Designing a minibinder for a bacterial archease domain

The starting design is an 82-residue minibinder that lays its third strand and its helix against a bacterial archease domain-containing protein.

Target sequence: MGHEIIDELSRADIAFRVRGRDLEDLFRAGAQALISIMLHDPGDIRPSISIAFECRAPDPELLYFDFLQEFIFYKDSERLLLLPERIDIAGSAEGYRLACAAKGEKIDQGRHLFIVDIKAITMHHLSVVKEKGTWSATVVVDV

Starting design: MDRVYVSEDIDLKDGTLTFRISALLRFPDGRWVKASREQSLKYDEIKNPERLAWFIEKAKENRERFRRAFLRRVRRRRRRFR

In silico complex, binder last:
């Protein structure tokens, strides 16, 4: 009976907040924060590979989730670290669409010094709100 | 190299859905090389039925995208070794 369940105590989720003047600025700040959480120096990512992707969601919160998850997807599927260069967001009564042009490079274990690996974007504390002319977003990521 | 063996695994644990894919390549000189990738999706905080339905469709799409990206990489490895 001297055993503890270590898995419950061995992980810490990370919550972060970003701000922007519009949704595109806000989403850019979110993607930059992901990289800053994972890497010792985010400036280590060279813009040698270009990727374009689209996201669709019924509201800005799910759009933010889907958008951030794309960066995790490329990291896991292609070992590719990306930062957004251009983000275009359009909303309508039927939902939101996002187009992103991103640049980055393959993971280089000699140059890319990871602090922590983000396993997933979660819906915990997921929020996108506008107050007094400024957008704010929060999310919890699983590490 | 003339053989590629692919396996896939889906794990559902602690509110996390994990997709894993592996390829085991045998080369003519008798060497074995393993390639693998995984992706995790967290679902345990999704209580709204419409949001959950949206998430399930995204997860299906992401699994297929993930599989295709991995298999493209395996094909590139085969070409370079030759």
């Amino acid at each position: 009976m001297g055993h503890e369940i270590i898995d419950e105590l061995s992980r810490a989720d990370i919550a972060f907040r970003v701000r922007g003047r519009d949704l595109e600025d806000l989403f850019r700040a979110g993607a930059q924060a992901l990289i800053s959480i994972m890497l010792h120096d985010p400036g280590d990512i060279r813009p040698s590979i270009s990727i374009a992707f689209e996201c669709r969601a019924p509201d800005p919160e799910l759009l933010y989730f889907d958008f951030l998850q794309e960066f995790i997807f490329y990291k896991d599927s292609e070992r590719l670290l990306l930062l957004p260069e251009r983000i275009d967001i359009a909303g309508s009564a039927e939902g939101y669409r996002l187009a992103c042009a991103a640049k980055g490079e393959k993971i280089d274990q000699g140059r890319h010094l990871f602090i922590v690996d983000i396993k997933a974007i979660t819906m915990h504390h997921l929020s996108v709100v506008k107050e007094k002319g400024t957008w704010s977003a929060t999310v919890v990521v699983d590490v | 190299m003339d053989r590629v063996y692919v396996s896939e695994d889906i794990d559902l644990k602690d509110g996390t859905l994990t997709f894993r894919i592996s390829a085991l390549l045998r080369f003519p000189d008798g060497r074995w090389v393993k390639a693998s990738r995984e992706q995790s999706l967290k679902y345990d905080e999704i209580k709204n039925p419409e949001r959950l339905a949206w998430f399930i469709e995204k997860a299906k799409e992401n699994r297929e995208r993930f599989r295709r990206a991995f298999l493209r990489r395996v094909r590139r490895r085969r070409r370079r070794f030759r």

Along the binder's helix, Trp54 and Phe55 meet target Phe65, and Phe66 rests on target Phe73. Binder Arg51, Lys58 and Arg65 form salt bridges with acidic target side chains. All structures and binding outcomes here are predictions, with no affinity measurements behind them. Each design is built on the incumbent, the best design so far, and compared with it.

What does F66H/A69P/R73L do in the helix? It is predicted to weaken binding greatly, and no reliable pose emerges. Binder Phe66 had covered target Phe73, Asp76 and Ser77. Histidine is more polar and proline disrupts helices, so either could be responsible.

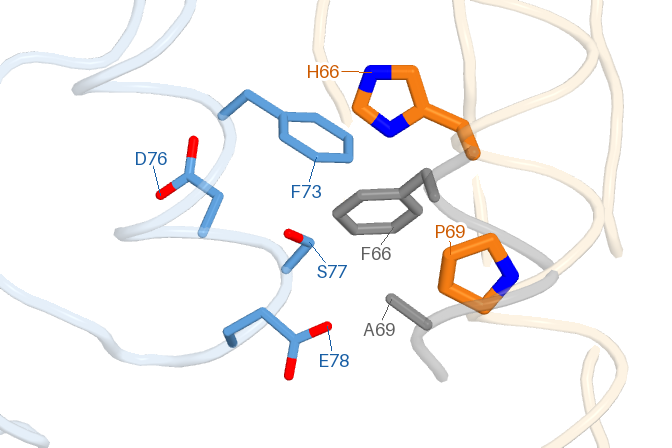
F66H/A69P near target Phe73, Asp76, Ser77 and Glu78, with old side chains gray, new ones orange and target residues blue. Here and below, any dashes link polar atoms that lie close in one sampled model; the discussion ignores those that don't recur across predictions.

How does F55Y/R73N fare? Predicted binding is essentially unchanged, so the incumbent stays. Binder Tyr55 keeps the ring contact with target Phe65 and adds target Met123, suggesting room for a hydroxyl. Binder position 73 only grazes the target either way.

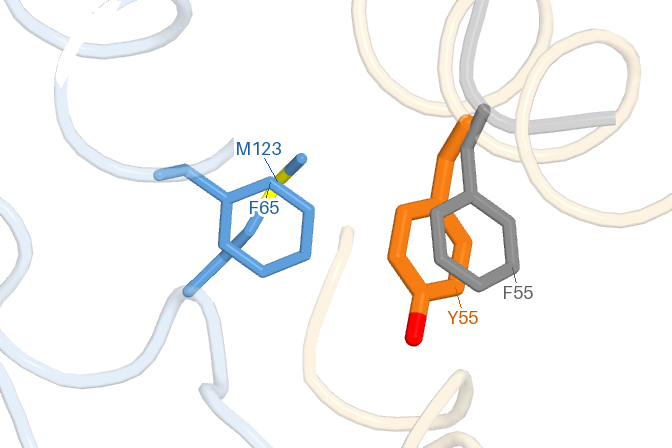
F55Y beside target Phe65 and Met123.

What about S36F/E38N/K58S? It scores below the incumbent and cannot be placed with confidence. The two strand positions hardly touched the target, so losing binder Lys58's salt bridge to target Asp66 is a plausible cause.

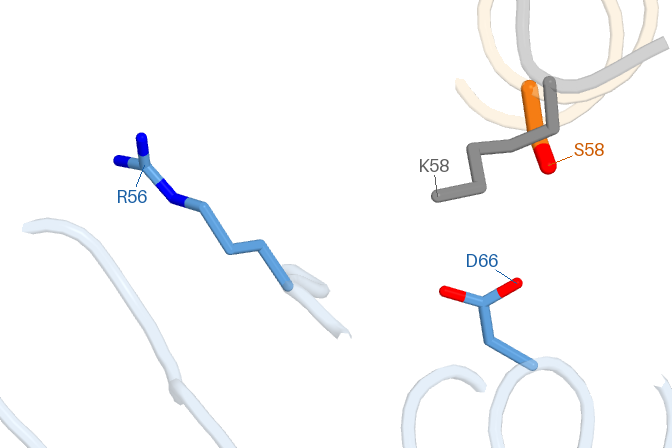
K58S near target Arg56 and Asp66.

Does Q39L/F55D change anything? Predicted binding is much weaker, with an uncertain pose. Binder Gln39 lay on target Phe73, and binder Phe55 on target Phe65. Putting a charged aspartate against that nonpolar ring is probably costly.

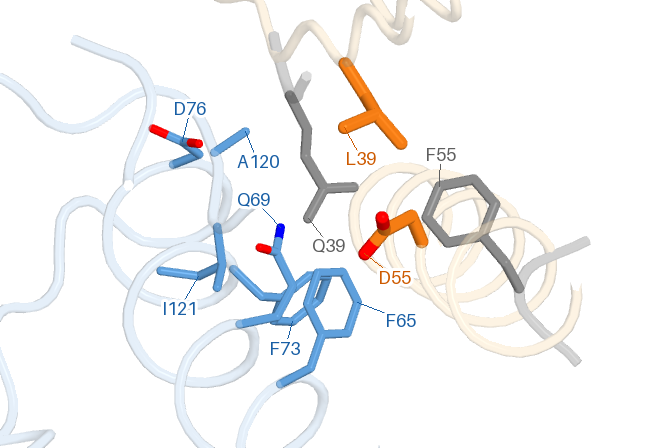
Q39L/F55D laid onto the earlier pose, near target Phe65, Gln69 and Phe73.

What follows from K42H/R51D/F55L? This is expected to be a weaker binder, and its placement is unresolved. Aspartate may be repelled by target Asp59 and Glu61, which paired with binder Arg51. The other swaps also alter side chains that touched target Thr122, Asp142 and Phe65.

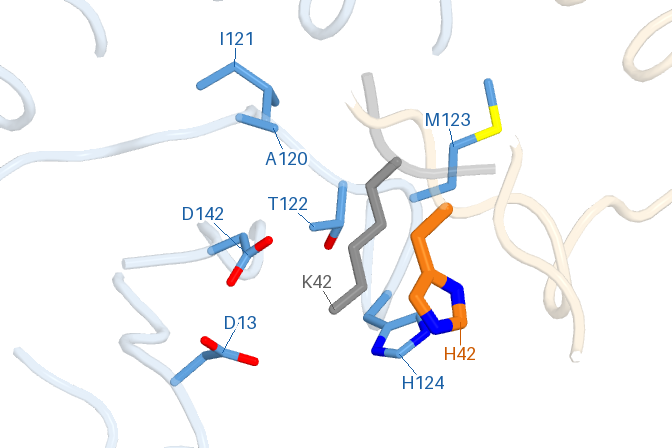
K42H among target Asp13, Thr122, His124 and Asp142.

Where does L41Q/F66Y/R73E land? It scores level with the incumbent and is not kept. Binder Tyr66 still covers target Phe73 and Asp76, while binder position 41 gives up target Gln69, apparently a dispensable contact.

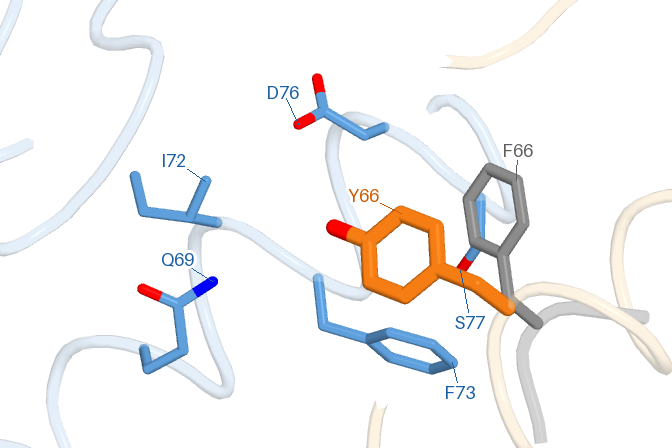
F66Y beside target Phe73, Asp76 and Ser77.

And R51G/F55W/F66Y? It scores far below the incumbent, without a dependable pose. Binder Tyr66 was just tolerated, which points to the other swaps: glycine removes salt bridges and may loosen the helix, while tryptophan may crowd target Phe65.

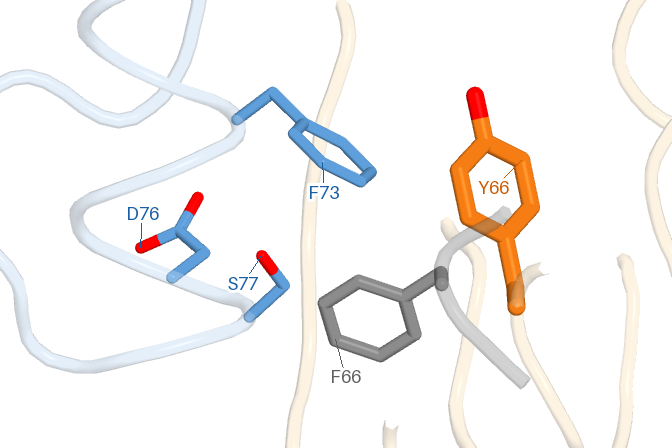
F66Y laid onto the earlier pose, near target Phe73, Asp76 and Ser77.

What happens with S7E/R37L/L41M in the strands? Predicted binding holds steady, and the incumbent remains. The pose shifts, with binder Leu37 on target Phe73 and binder Met41 on target Met123, but binder Lys42 leaves target Thr122 and Asp142. Gains and losses may cancel. Binder position 7 makes no lasting contact.

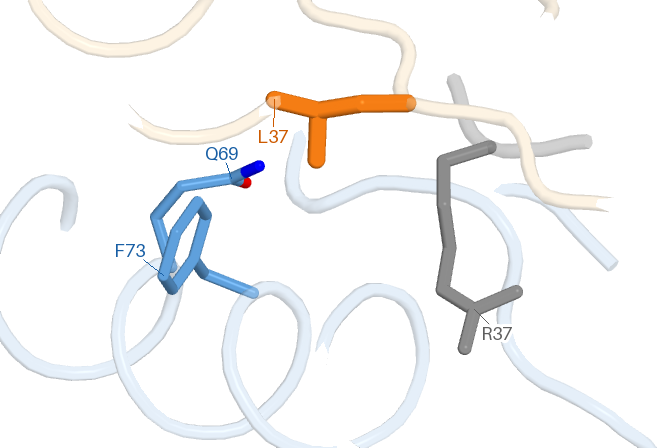
R37L near target Gln69 and Phe73, with the old binder laid onto the new pose.

How does R37H/S40V/R51M compare? It is predicted to strengthen binding greatly and becomes the incumbent. Binder Arg37 sat near the like-charged target Arg79; in a shifted pose, histidine hydrogen bonds to target Gln69 and Asp76 and nestles against Ile72 and Phe73. Binder Val40 packs against target Ala120 and Thr122, where serine made little contact. Binder Met51 trades salt bridges for nonpolar contact with target Leu62 and Met123. All three swaps may contribute.

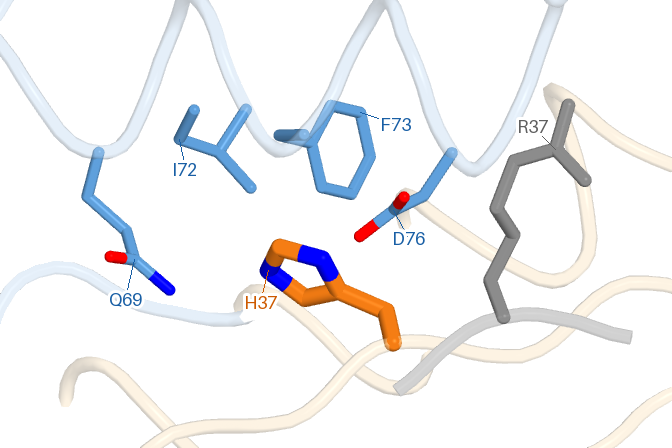
R37H among target Gln69, Ile72, Phe73 and Asp76, with the old binder laid onto the new pose.

What does E38D/K42Y/E45D do to the third strand and following loop? Predicted binding is stronger, and these swaps carry forward. Binder Asp38 keeps a backbone hydrogen bond to target Gln69 while, in this pose, drawing its charge away from target Asp142. Binder Tyr42 reaches target Thr122, which lysine had left. Binder Asp45 adds a hydrogen bond to target His124, so a shorter acid may fit better there.

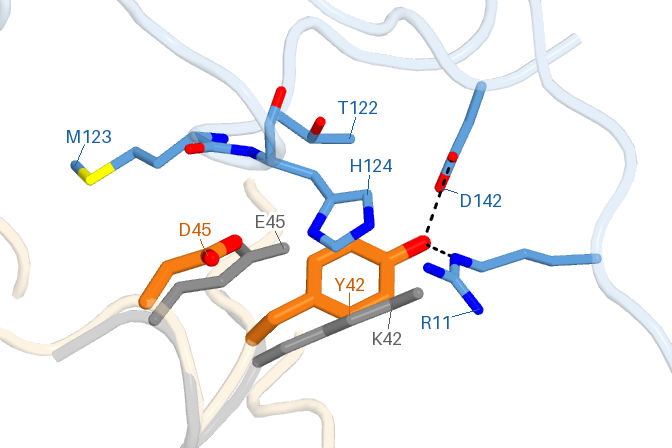
E45D/K42Y near target Thr122, Met123 and His124.

What comes of F55S/A69R/R73A? The design is expected to be a much weaker binder. Binder Arg69 gains a salt bridge to target Glu78, but binder Arg72 loses its own. Meanwhile serine cannot replace binder Phe55's packing against target Phe65 and Met123, probably the larger cost.

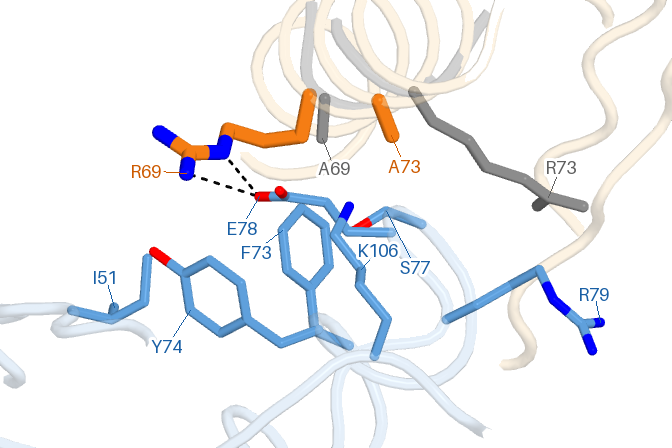
A69R/R73A near target Phe73, Tyr74, Glu78 and Arg79.

How about S36D/F66I? It scores far below the incumbent, and the pose is in doubt. Isoleucine lacks the flat ring that binder Phe66 laid on target Phe73, and binder Asp36 may repel the nearby target Asp76.

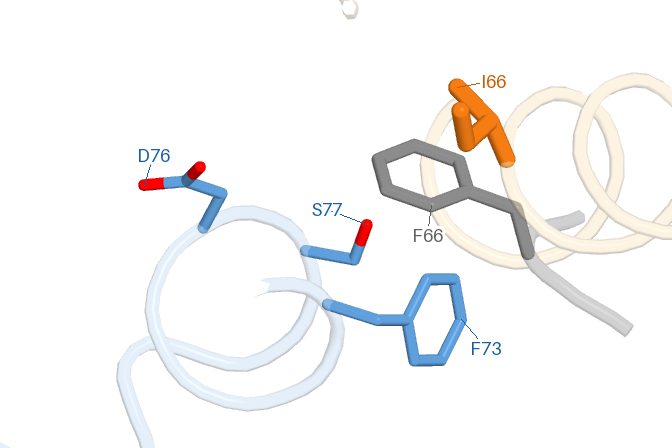
F66I beside target Phe73, Asp76 and Ser77.

What is the effect of D45M/K47D/R72N? Predicted binding is far weaker. Each swap removes a polar link: binder Asp45's hydrogen bonds to target His124, binder Lys47's salt bridge to target Glu61, and binder Arg72's to target Glu78. Their individual costs cannot be separated.

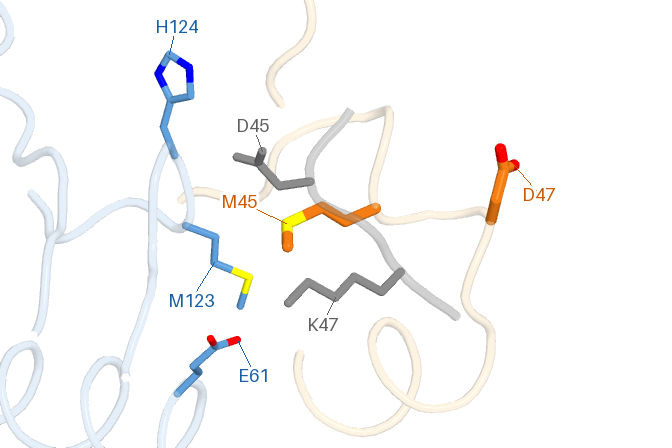
D45M/K47D near target Glu61, Met123 and His124.

Where does Y42F/K58P/R65M lead? It is predicted to weaken binding sharply, leaving no trustworthy pose. Binder position 42 loses only a hydroxyl, so the likelier causes are a proline within the helix and the removal of salt bridges to target Asp66 and Glu70.

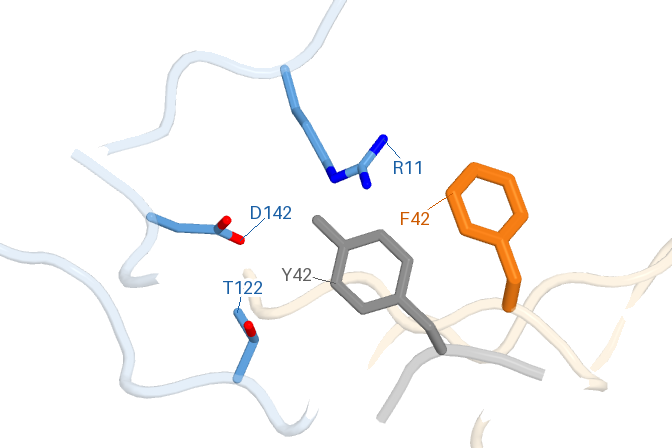
Y42F laid onto the earlier pose, near target Arg11, Thr122 and Asp142.

Does S36P/H37L/I56L make a difference? It scores far below the incumbent. Binder Leu37 keeps only target Phe73, losing histidine's hydrogen bonds to target Gln69 and Asp76. Binder Asp38's backbone hydrogen bond also goes, perhaps because proline distorts the strand. Binder position 56 stays off the interface.

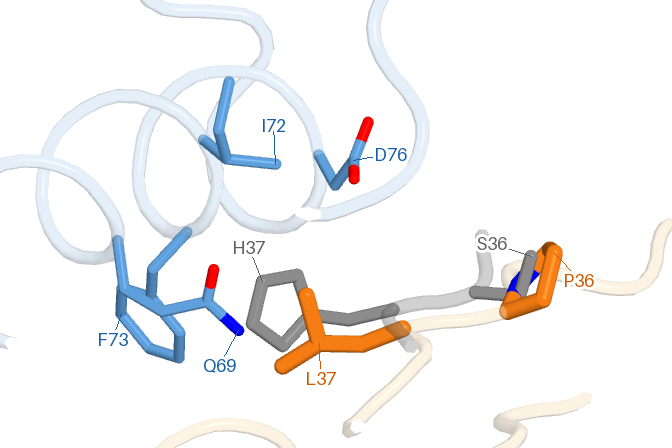
H37L/S36P near target Gln69, Ile72, Phe73 and Asp76.

What of Q39R/K58Y/F70K? A much weaker binder is expected, with no settled placement. Binder positions 39 and 70 only brushed the target, whereas tyrosine removes the salt bridge to target Asp66. The new charges might also disturb the binder's fold.

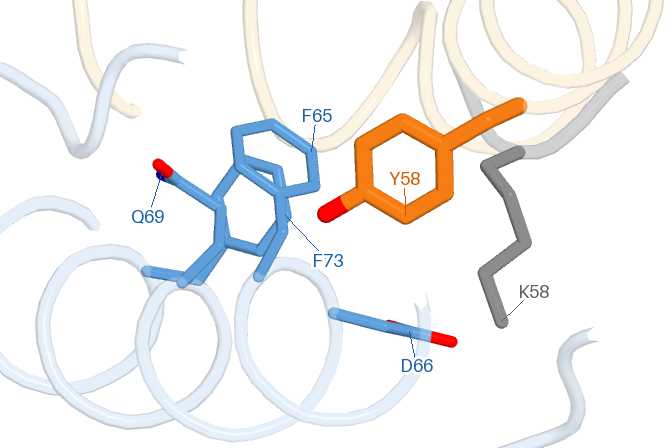
K58Y near target Phe65, Asp66, Gln69 and Phe73.

How does E50R/A59V play out in the helix? It scores above the incumbent and replaces it. Binder Glu50 had no stable contact, but arginine pairs with target Asp59 and Glu61 and leans on Leu62. Matching this acidic patch is the likely gain, although binder Val59, which makes no steady contact, could act indirectly. Elsewhere binder Tyr42 gains a hydrogen bond to target Asp13, and the strand's hydrogen bonds to target Gln69 disappear.

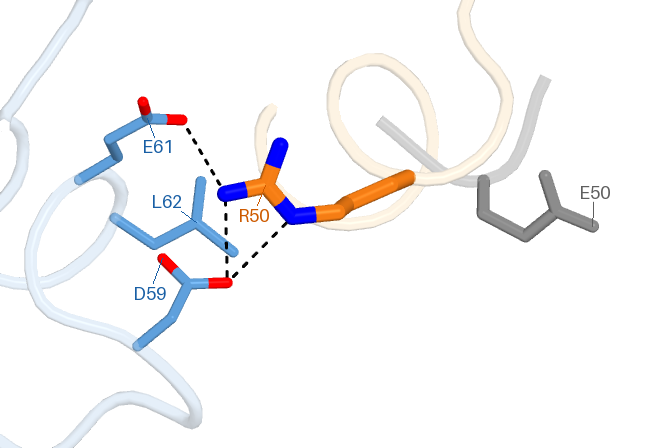
E50R near target Asp59, Glu61 and Leu62, with the old binder laid onto the new pose.

What does W54F/R80E bring? Predicted binding is about the same, so the incumbent stands. Phenylalanine retains most of binder Trp54's packing but loses target Arg56 and the hydrogen bond to target Asp66. A new salt bridge from binder Glu80 to target Lys106 may compensate.

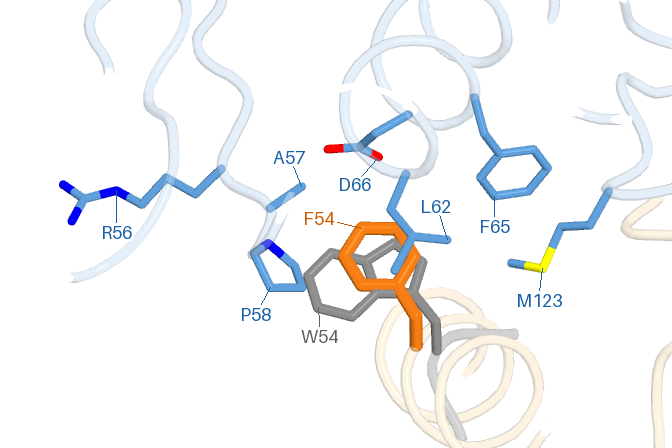
W54F among target Arg56, Pro58, Leu62, Phe65, Asp66 and Met123.

The best design overall carries R37H/E38D/S40V/K42Y/E45D/E50R/R51M/A59V and is predicted to bind much more strongly than the start.

Final design: MDRVYVSEDIDLKDGTLTFRISALLRFPDGRWVKASHDQVLYYDDIKNPRMLAWFIEKVKENRERFRRAFLRRVRRRRRRFR

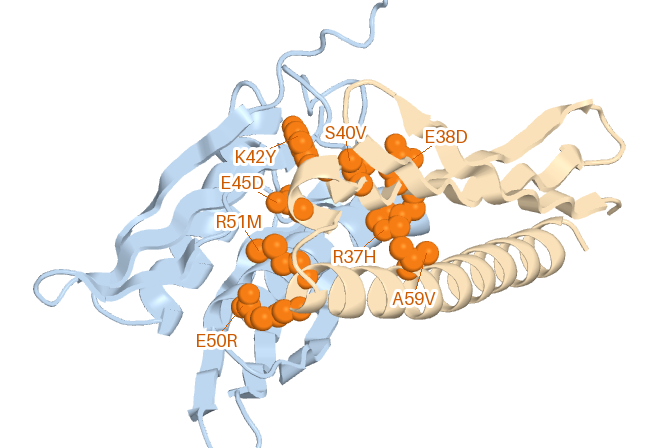
The whole final complex, with the target pale blue, the binder pale orange and side chains that differ from the start as orange spheres.

What does this target want from a binder? Because swaps came in groups, preferences at single positions are inferences. On the binder's strand and loop, the predictions favor His37 for hydrogen bonding to target Asp76, a small nonpolar Val40 against target Ala120 and Thr122, an aromatic Tyr42 over target Thr122, and a short acidic Asp45 at target His124.

On the binder's helix, they favor a nonpolar Met51 and aromatic rings at 54, 55 and 66, facing the target surface formed by Leu62, Phe65, Phe73 and Met123. Phenylalanine appears tolerated at binder position 54, and tyrosine at 55 and 66. Around these, basic side chains at binder positions 50, 58, 65 and 72 match target Asp59 and Glu61, Asp66, Glu70 and Glu78, respectively. The predictions disfavor designs that strip out those rings, remove polar links without compensation, face acidic patches with acids, or put proline into the contacting helix or strand.